Mutations in a minibinder against a Pseudomonas syringae LuxR family regulator

The target was a LuxR family transcriptional regulator from the Pseudomonas syringae group.

Target sequence: MLRDNGTLPGSTPPSPVIQAAVLLTVKERQVLEWVAAGKTAWEIARIQECTEATVHFHTCNIRRKFDVHSLSAALVMAIRQGVISMR

Starting binder: SNEAKKNVRAPPPDPEAVEEYIEYLKEIKGDVSEKLLLEMIETARKNFNLTDEEFEEFVRRVL

Predicted complex (target, then binder):
């Protein structure tokens, strides 16, 4: 009897956003994850196979979306909200 | 589709996104090469879908 459709342990979180989680694009999330790993914009560009200009564009969007003035603050907010994970 | 649904696409970036990017470019332009700065400006044209007129004003505000 498997009536608990979607209450599986490995499924999405049960609660929808309580804290109005910030919506990052895939690219923005990837950039922020590399920032958490201590990478510079230049290094991220090489890893992501994009331009350094593109990385800076994502950085600006991330700061704006979290309404903060530093990537460090954005990173803390993103982890708290579950937007990214620290792998 | 009809004019009301104009190919239902992701909304354009907020005007705040454009303003924040201008301020970001001003913040870093003394720390990056001219080549990189120009690439960052062109990135804005593409990602914000700026018209030629909007792009000219964008450039004027950054430089």
């Amino acid at each position: 009897m498997l009536r608990d459709n979607g209450t599986l342990p490995g499924s999405t979180p049960p609660s929808p956003v309580i804290q109005a989680a910030v919506l990052l694009t895939v690219k923005e999330r990837q950039v922020l994850e590399w920032v958490a790993a201590g990478k510079t914009a230049w290094e991220i560009a090489r890893i992501q196979e994009c331009t350094e200009a593109t990385v800076h564009f994502h950085t600006c969007n991330i700061r704006r979306k979290f309404d903060v003035h530093s990537l460090s603050a954005a990173l803390v907010m993103a982890i708290r909200q579950g937007v990214i994970s620290m792998r | 589709s009809n004019e009301a649904k104009k190919n239902v696409r992701a909304p354009p970036p907020d005007p705040e996104a454009v303003e924040e990017y201008i301020e970001y470019l001003k913040e870093i332009k003394g720390d990056v090469s001219e080549k990189l700065l120009l690439e960052m400006i062109e990135t804005a044209r593409k990602n914000f879908n700026l018209t030629d007129e909007e792009f000219e004003e964008f450039v004027r505000r950054v430089l």

All structures and binding effects were predicted by computation, and none was measured.

1. Carrying A17L and E27Q, the binder was predicted to attach far less firmly than the starting design, which was kept as the reference. In the binder's second helix, Ala17 had rested against target Arg64 and Glu27 had formed a salt bridge with target Arg63. The candidate had no reliable pose. Leucine may have crowded its site, and neutral glutamine could not preserve the charge pairing.

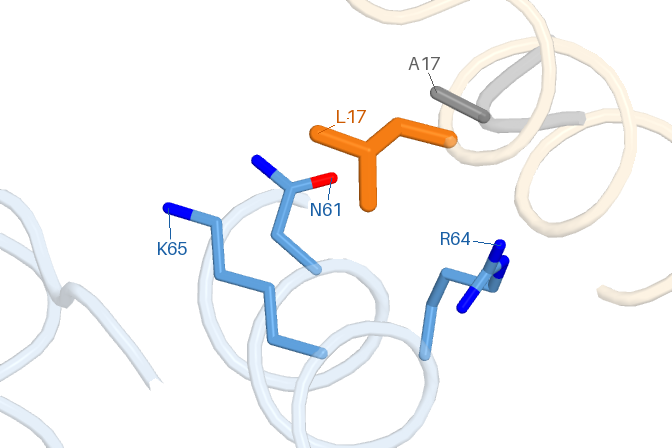
A17L beside target Asn61, Arg64 and Lys65, with the old side chain gray, the new one orange and target residues blue. These views use one predicted model apiece and draw its polar contacts as dashes; some don't hold up in repeat predictions, and the text doesn't count them.

2. Of the reference and the E27V/L36E candidate, the better predicted binder was by far the reference. No dependable pose emerged. Valine removed the charge facing target Arg63. In the binder's third helix, Leu36 had lain against target Glu52 and Ala53, where a glutamate might have been repelled by Glu52.

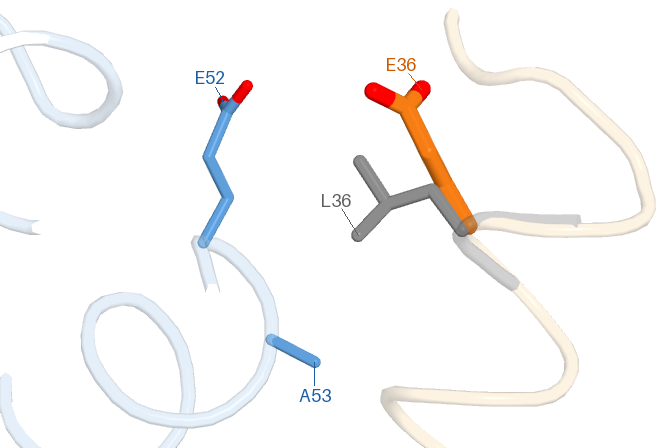
L36E near target Glu52 and Ala53.

3. E27D with I28V was expected to weaken binding greatly, and the reference stood. Each mutation shortened a side chain by one carbon, and the binder's position became uncertain. Aspartate may have fallen short of target Arg63, while valine offered less surface to target His56, which Ile28 had touched.

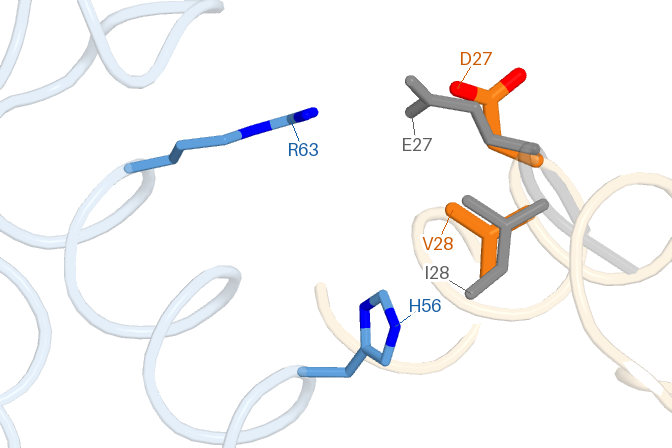
E27D and I28V near target His56 and Arg63, with the candidate overlaid on the reference pose.

4. According to the model, I28L with L36F likely diminished binding sharply, so neither was retained. Both positions stayed hydrophobic, yet no convincing complex formed. Shape therefore seemed to matter, either at target His56, where leucine branched differently from isoleucine, or at target Glu52 and Ala53, where phenylalanine added bulk.

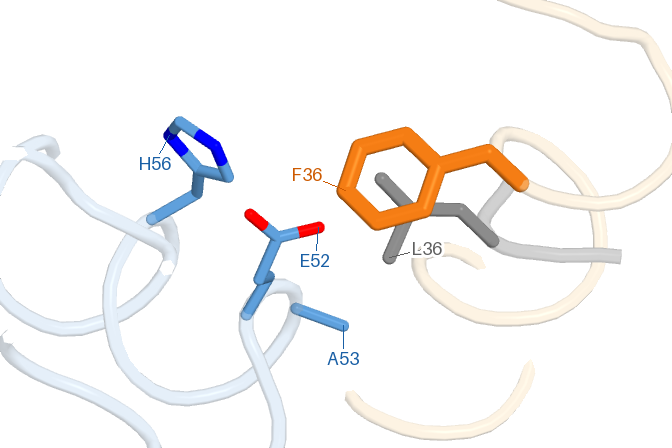
L36F beside target Glu52, Ala53 and His56.

5. With E20D and E39Q in place, predicted binding was far weaker than for the reference, which was unchanged. Binder Glu20 had leaned on target Arg64, whereas Glu39 had only grazed target Ala53. The candidate could not be placed reliably. Aspartate's poor fit to helices may have contributed, but the two effects were not separated.

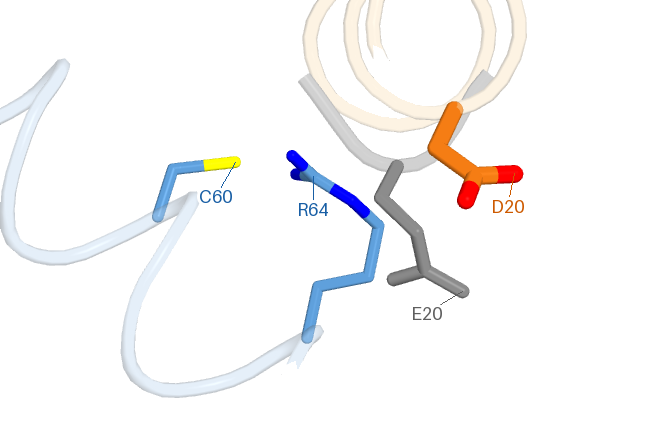
E20D near target Cys60 and Arg64.

6. Carrying E16K and T43V, the binder was predicted to attach more firmly, and this candidate became the reference. Lys16, like the glutamate before it, only brushed target Arg64. In the third helix, Val43 kept threonine's contact with target Phe57 and added one with Ala53. Exchanging a hydroxyl for a methyl group plausibly suited this nonpolar patch.

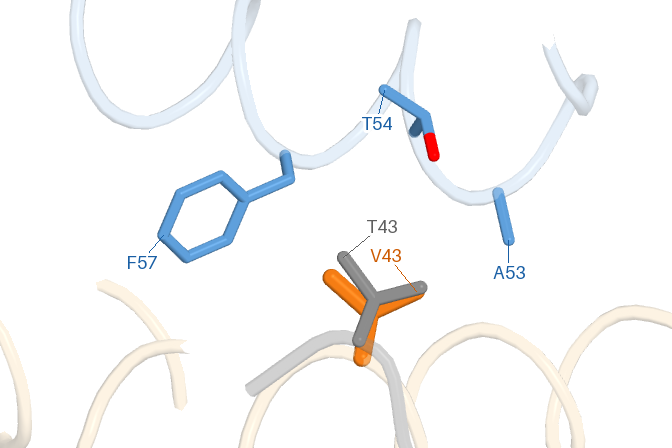
T43V beside target Ala53, Thr54 and Phe57.

7. Between the reference and the Y21F/F48A candidate, the prediction strongly favored the reference, which was retained. Binder Phe21 met target Phe57 and Cys60 just as tyrosine had. Ala48, however, lost the contact that Phe48 had made with target Phe57. The missing ring was the likelier cause, although a role for the Tyr21 hydroxyl was not excluded.

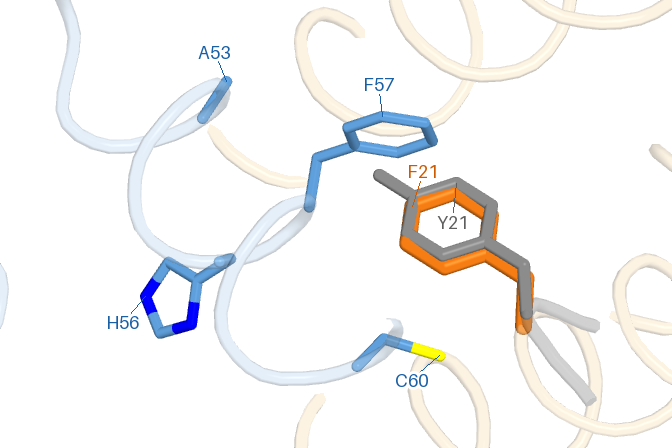
Y21F among target Ala53, His56, Phe57 and Cys60.

8. K16E with D31N was expected to leave binding about the same, and the reference kept Lys16 and Asp31. Binder position 16 skimmed target Arg64 with either charge, and position 31 had no stable contact with either side chain. Since restoring Glu16 made little apparent difference, the earlier gain probably came from T43V.

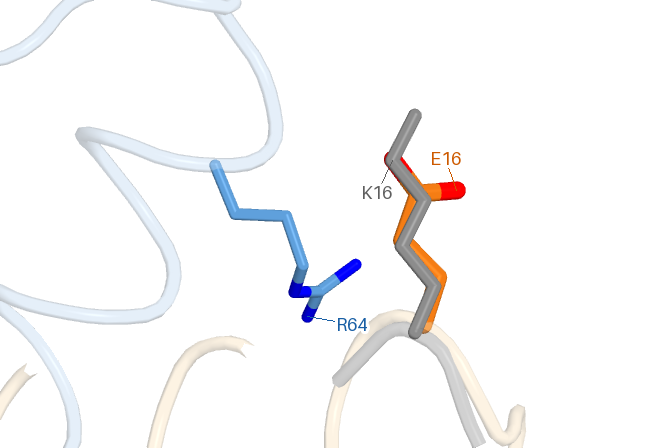
K16E near target Arg64.

9. The model indicated that V8G with E20T likely enhanced binding, and both entered the reference. Binder position 8 lay in a loop, without lasting target contact before or after. Thr20 rested against target Arg64 as glutamate had, so an acidic residue appeared unnecessary there. These contacts did not explain the gain or assign it to either mutation.

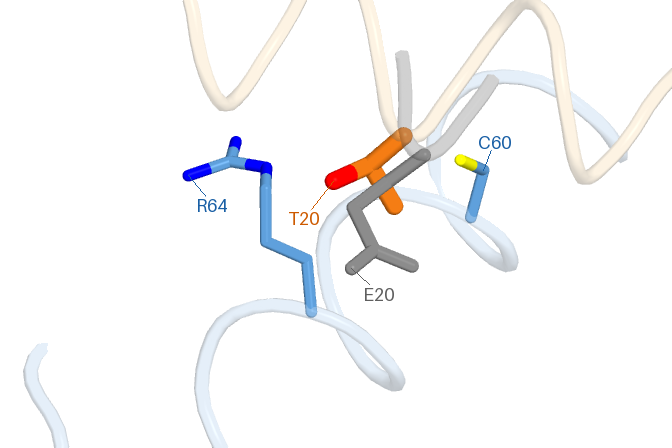
E20T beside target Cys60 and Arg64.

10. With T20D and Y24V in place, computed binding was far weaker than for the reference, and both were discarded. Binder Tyr24 had hydrogen-bonded to target His56 and lain across His56, Thr59, Cys60 and Arg63. The candidate had no trustworthy pose. Valine could supply neither the broad ring nor the hydroxyl, though Asp20, present in an earlier unfavorable pair, may also have contributed.

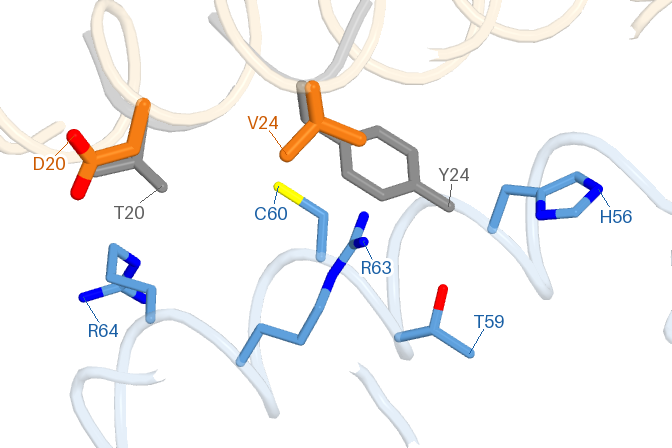
Y24V and T20D near target His56, Thr59, Cys60, Arg63 and Arg64.

11. Carrying P11I and L63Q, the binder was predicted to attach more firmly, making this the new reference. Both positions lay in binder loops, and neither the old nor the new side chains touched the target consistently. Any benefit was presumably indirect.

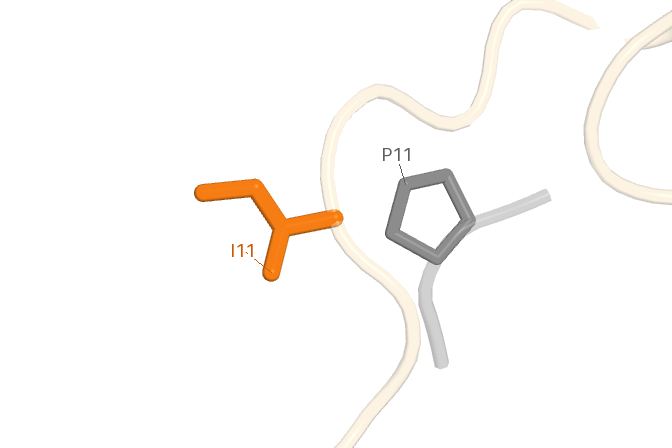
P11I, with the previous binder overlaid on the new pose and no target residue close enough to draw.

12. Of the reference and the Y24F/E27A candidate, the reference was much the better predicted binder and was kept. Binder Phe24 still covered target His56, Cys60 and Arg63, but lost the hydrogen bond to His56 and the contact with Thr59. Ala27 gave up the salt bridge to target Arg63. The remaining ring contacts apparently could not make up for these combined losses.

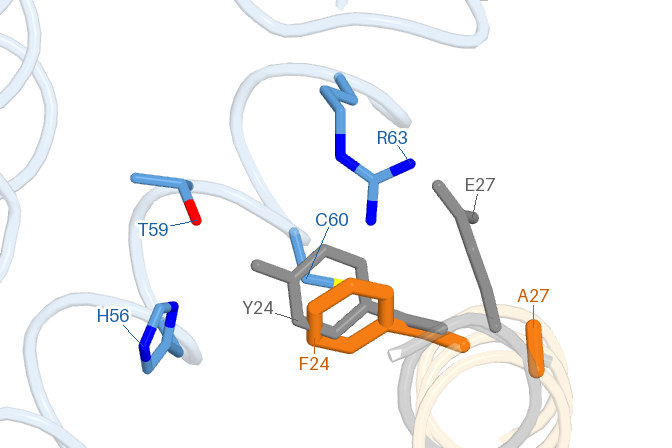
Y24F and E27A beside target His56, Thr59, Cys60 and Arg63.

13. T20V with L36Y was expected to weaken binding greatly, and neither was carried forward. In the current reference, binder Thr20 touched target Cys60 as well as Arg64, whereas Val20 reached only Arg64. Tyr36 kept target Ala53 but exchanged Glu52 for His56. Although binder Val43 gained target Thr54, binder Tyr24 lost Thr59 and all contact with His56, including the hydrogen bond. The larger ring at position 36 may have displaced Tyr24.

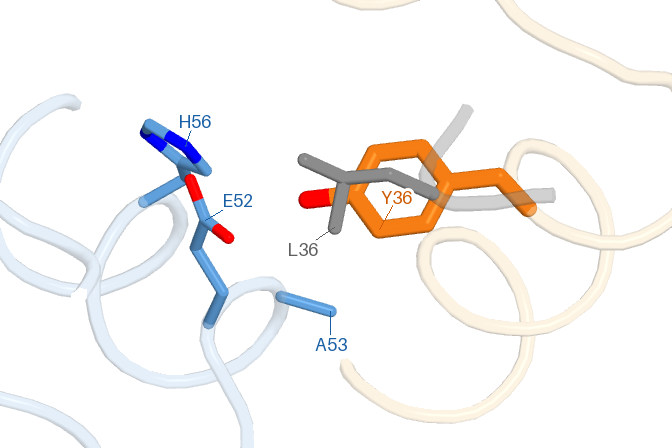
L36Y beside target Glu52, Ala53 and His56.

14. In the model, T20V with F48P likely diminished binding severely, leaving the reference in place. No credible pose was found. Proline removed the binder ring that had met target Phe57 and may have distorted the third helix. Valine lacked the hydroxyl of Thr20, but its own effect remained unresolved.

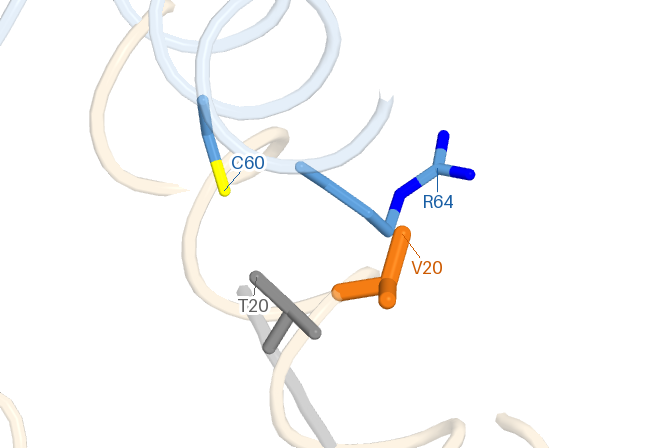
T20V near target Cys60 and Arg64, with the candidate overlaid on the reference pose.

15. With E27D and E39D in place, predicted binding was weaker than for the reference, which again stood. Binder Asp39 grazed target Ala53 as glutamate had. Asp27 made only glancing contact with target Arg63 in place of the salt bridge, suggesting that this position needed glutamate's length as well as its charge.

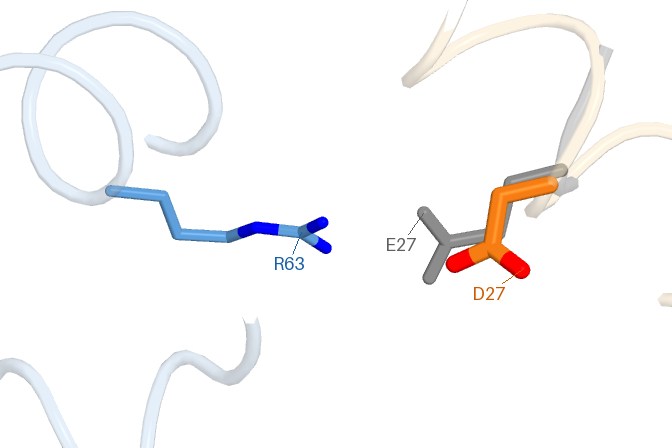
E27D near target Arg63.

16. Carrying K16W and M40I, the binder was predicted to attach far less firmly, and the reference was retained. Binder Lys16 had been peripheral to target Arg64, while Met40 had nestled against target Ala53 and His56. The candidate's pose was unresolved. Branched isoleucine may have fitted poorly where flexible methionine had lain, although bulky Trp16 could also have interfered.

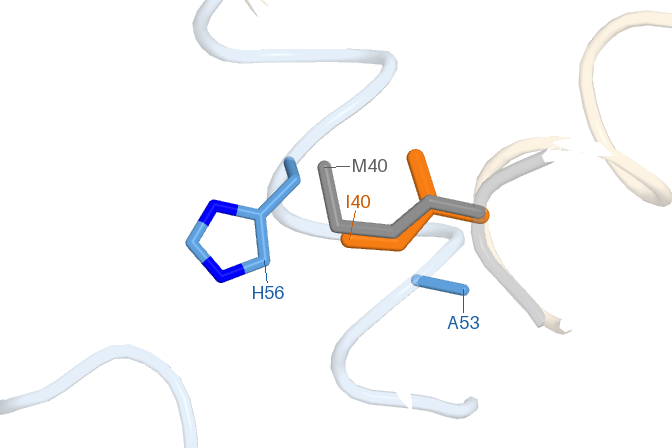
M40I beside target Ala53 and His56.

The best design combined V8G, P11I, E16K, E20T, T43V and L63Q. It was predicted to bind far better than the starting design, with a confidently modelled interface.

Final binder: SNEAKKNGRAIPPDPKAVETYIEYLKEIKGDVSEKLLLEMIEVARKNFNLTDEEFEEFVRRVQ

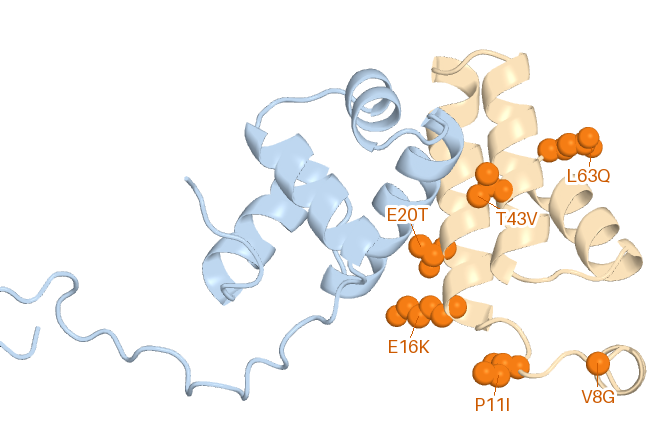
The final complex, with the target pale blue, the binder pale orange and side chains that differ from the start as orange spheres.

The predictions favored a binder whose second and third helices covered the target's helical surface from Glu52 to Arg64. They favored two polar anchors on the binder: Tyr24, hydrogen-bonded to target His56, and Glu27, long enough to pair with target Arg63. Around target Phe57, the preferred arrangement was aromatic rings at binder positions 21 and 48, nonpolar Val43 and the untested Asn47. Aliphatic Ile28, Leu36 and Met40 covered the target's Glu52, Ala53 and His56, while small Ala17 and Thr20 lay against target Arg64.

Because mutations came in pairs, individual preferences remained inferences. The predictions disfavored shortening or neutralizing binder Glu27, removing the hydroxyl or ring of Tyr24, losing the Phe48 ring, and placing an acid or aromatic ring at position 36. They also suggested caution with extra bulk at 17, aspartate or valine at 20, and reshaped side chains at 28 and 40.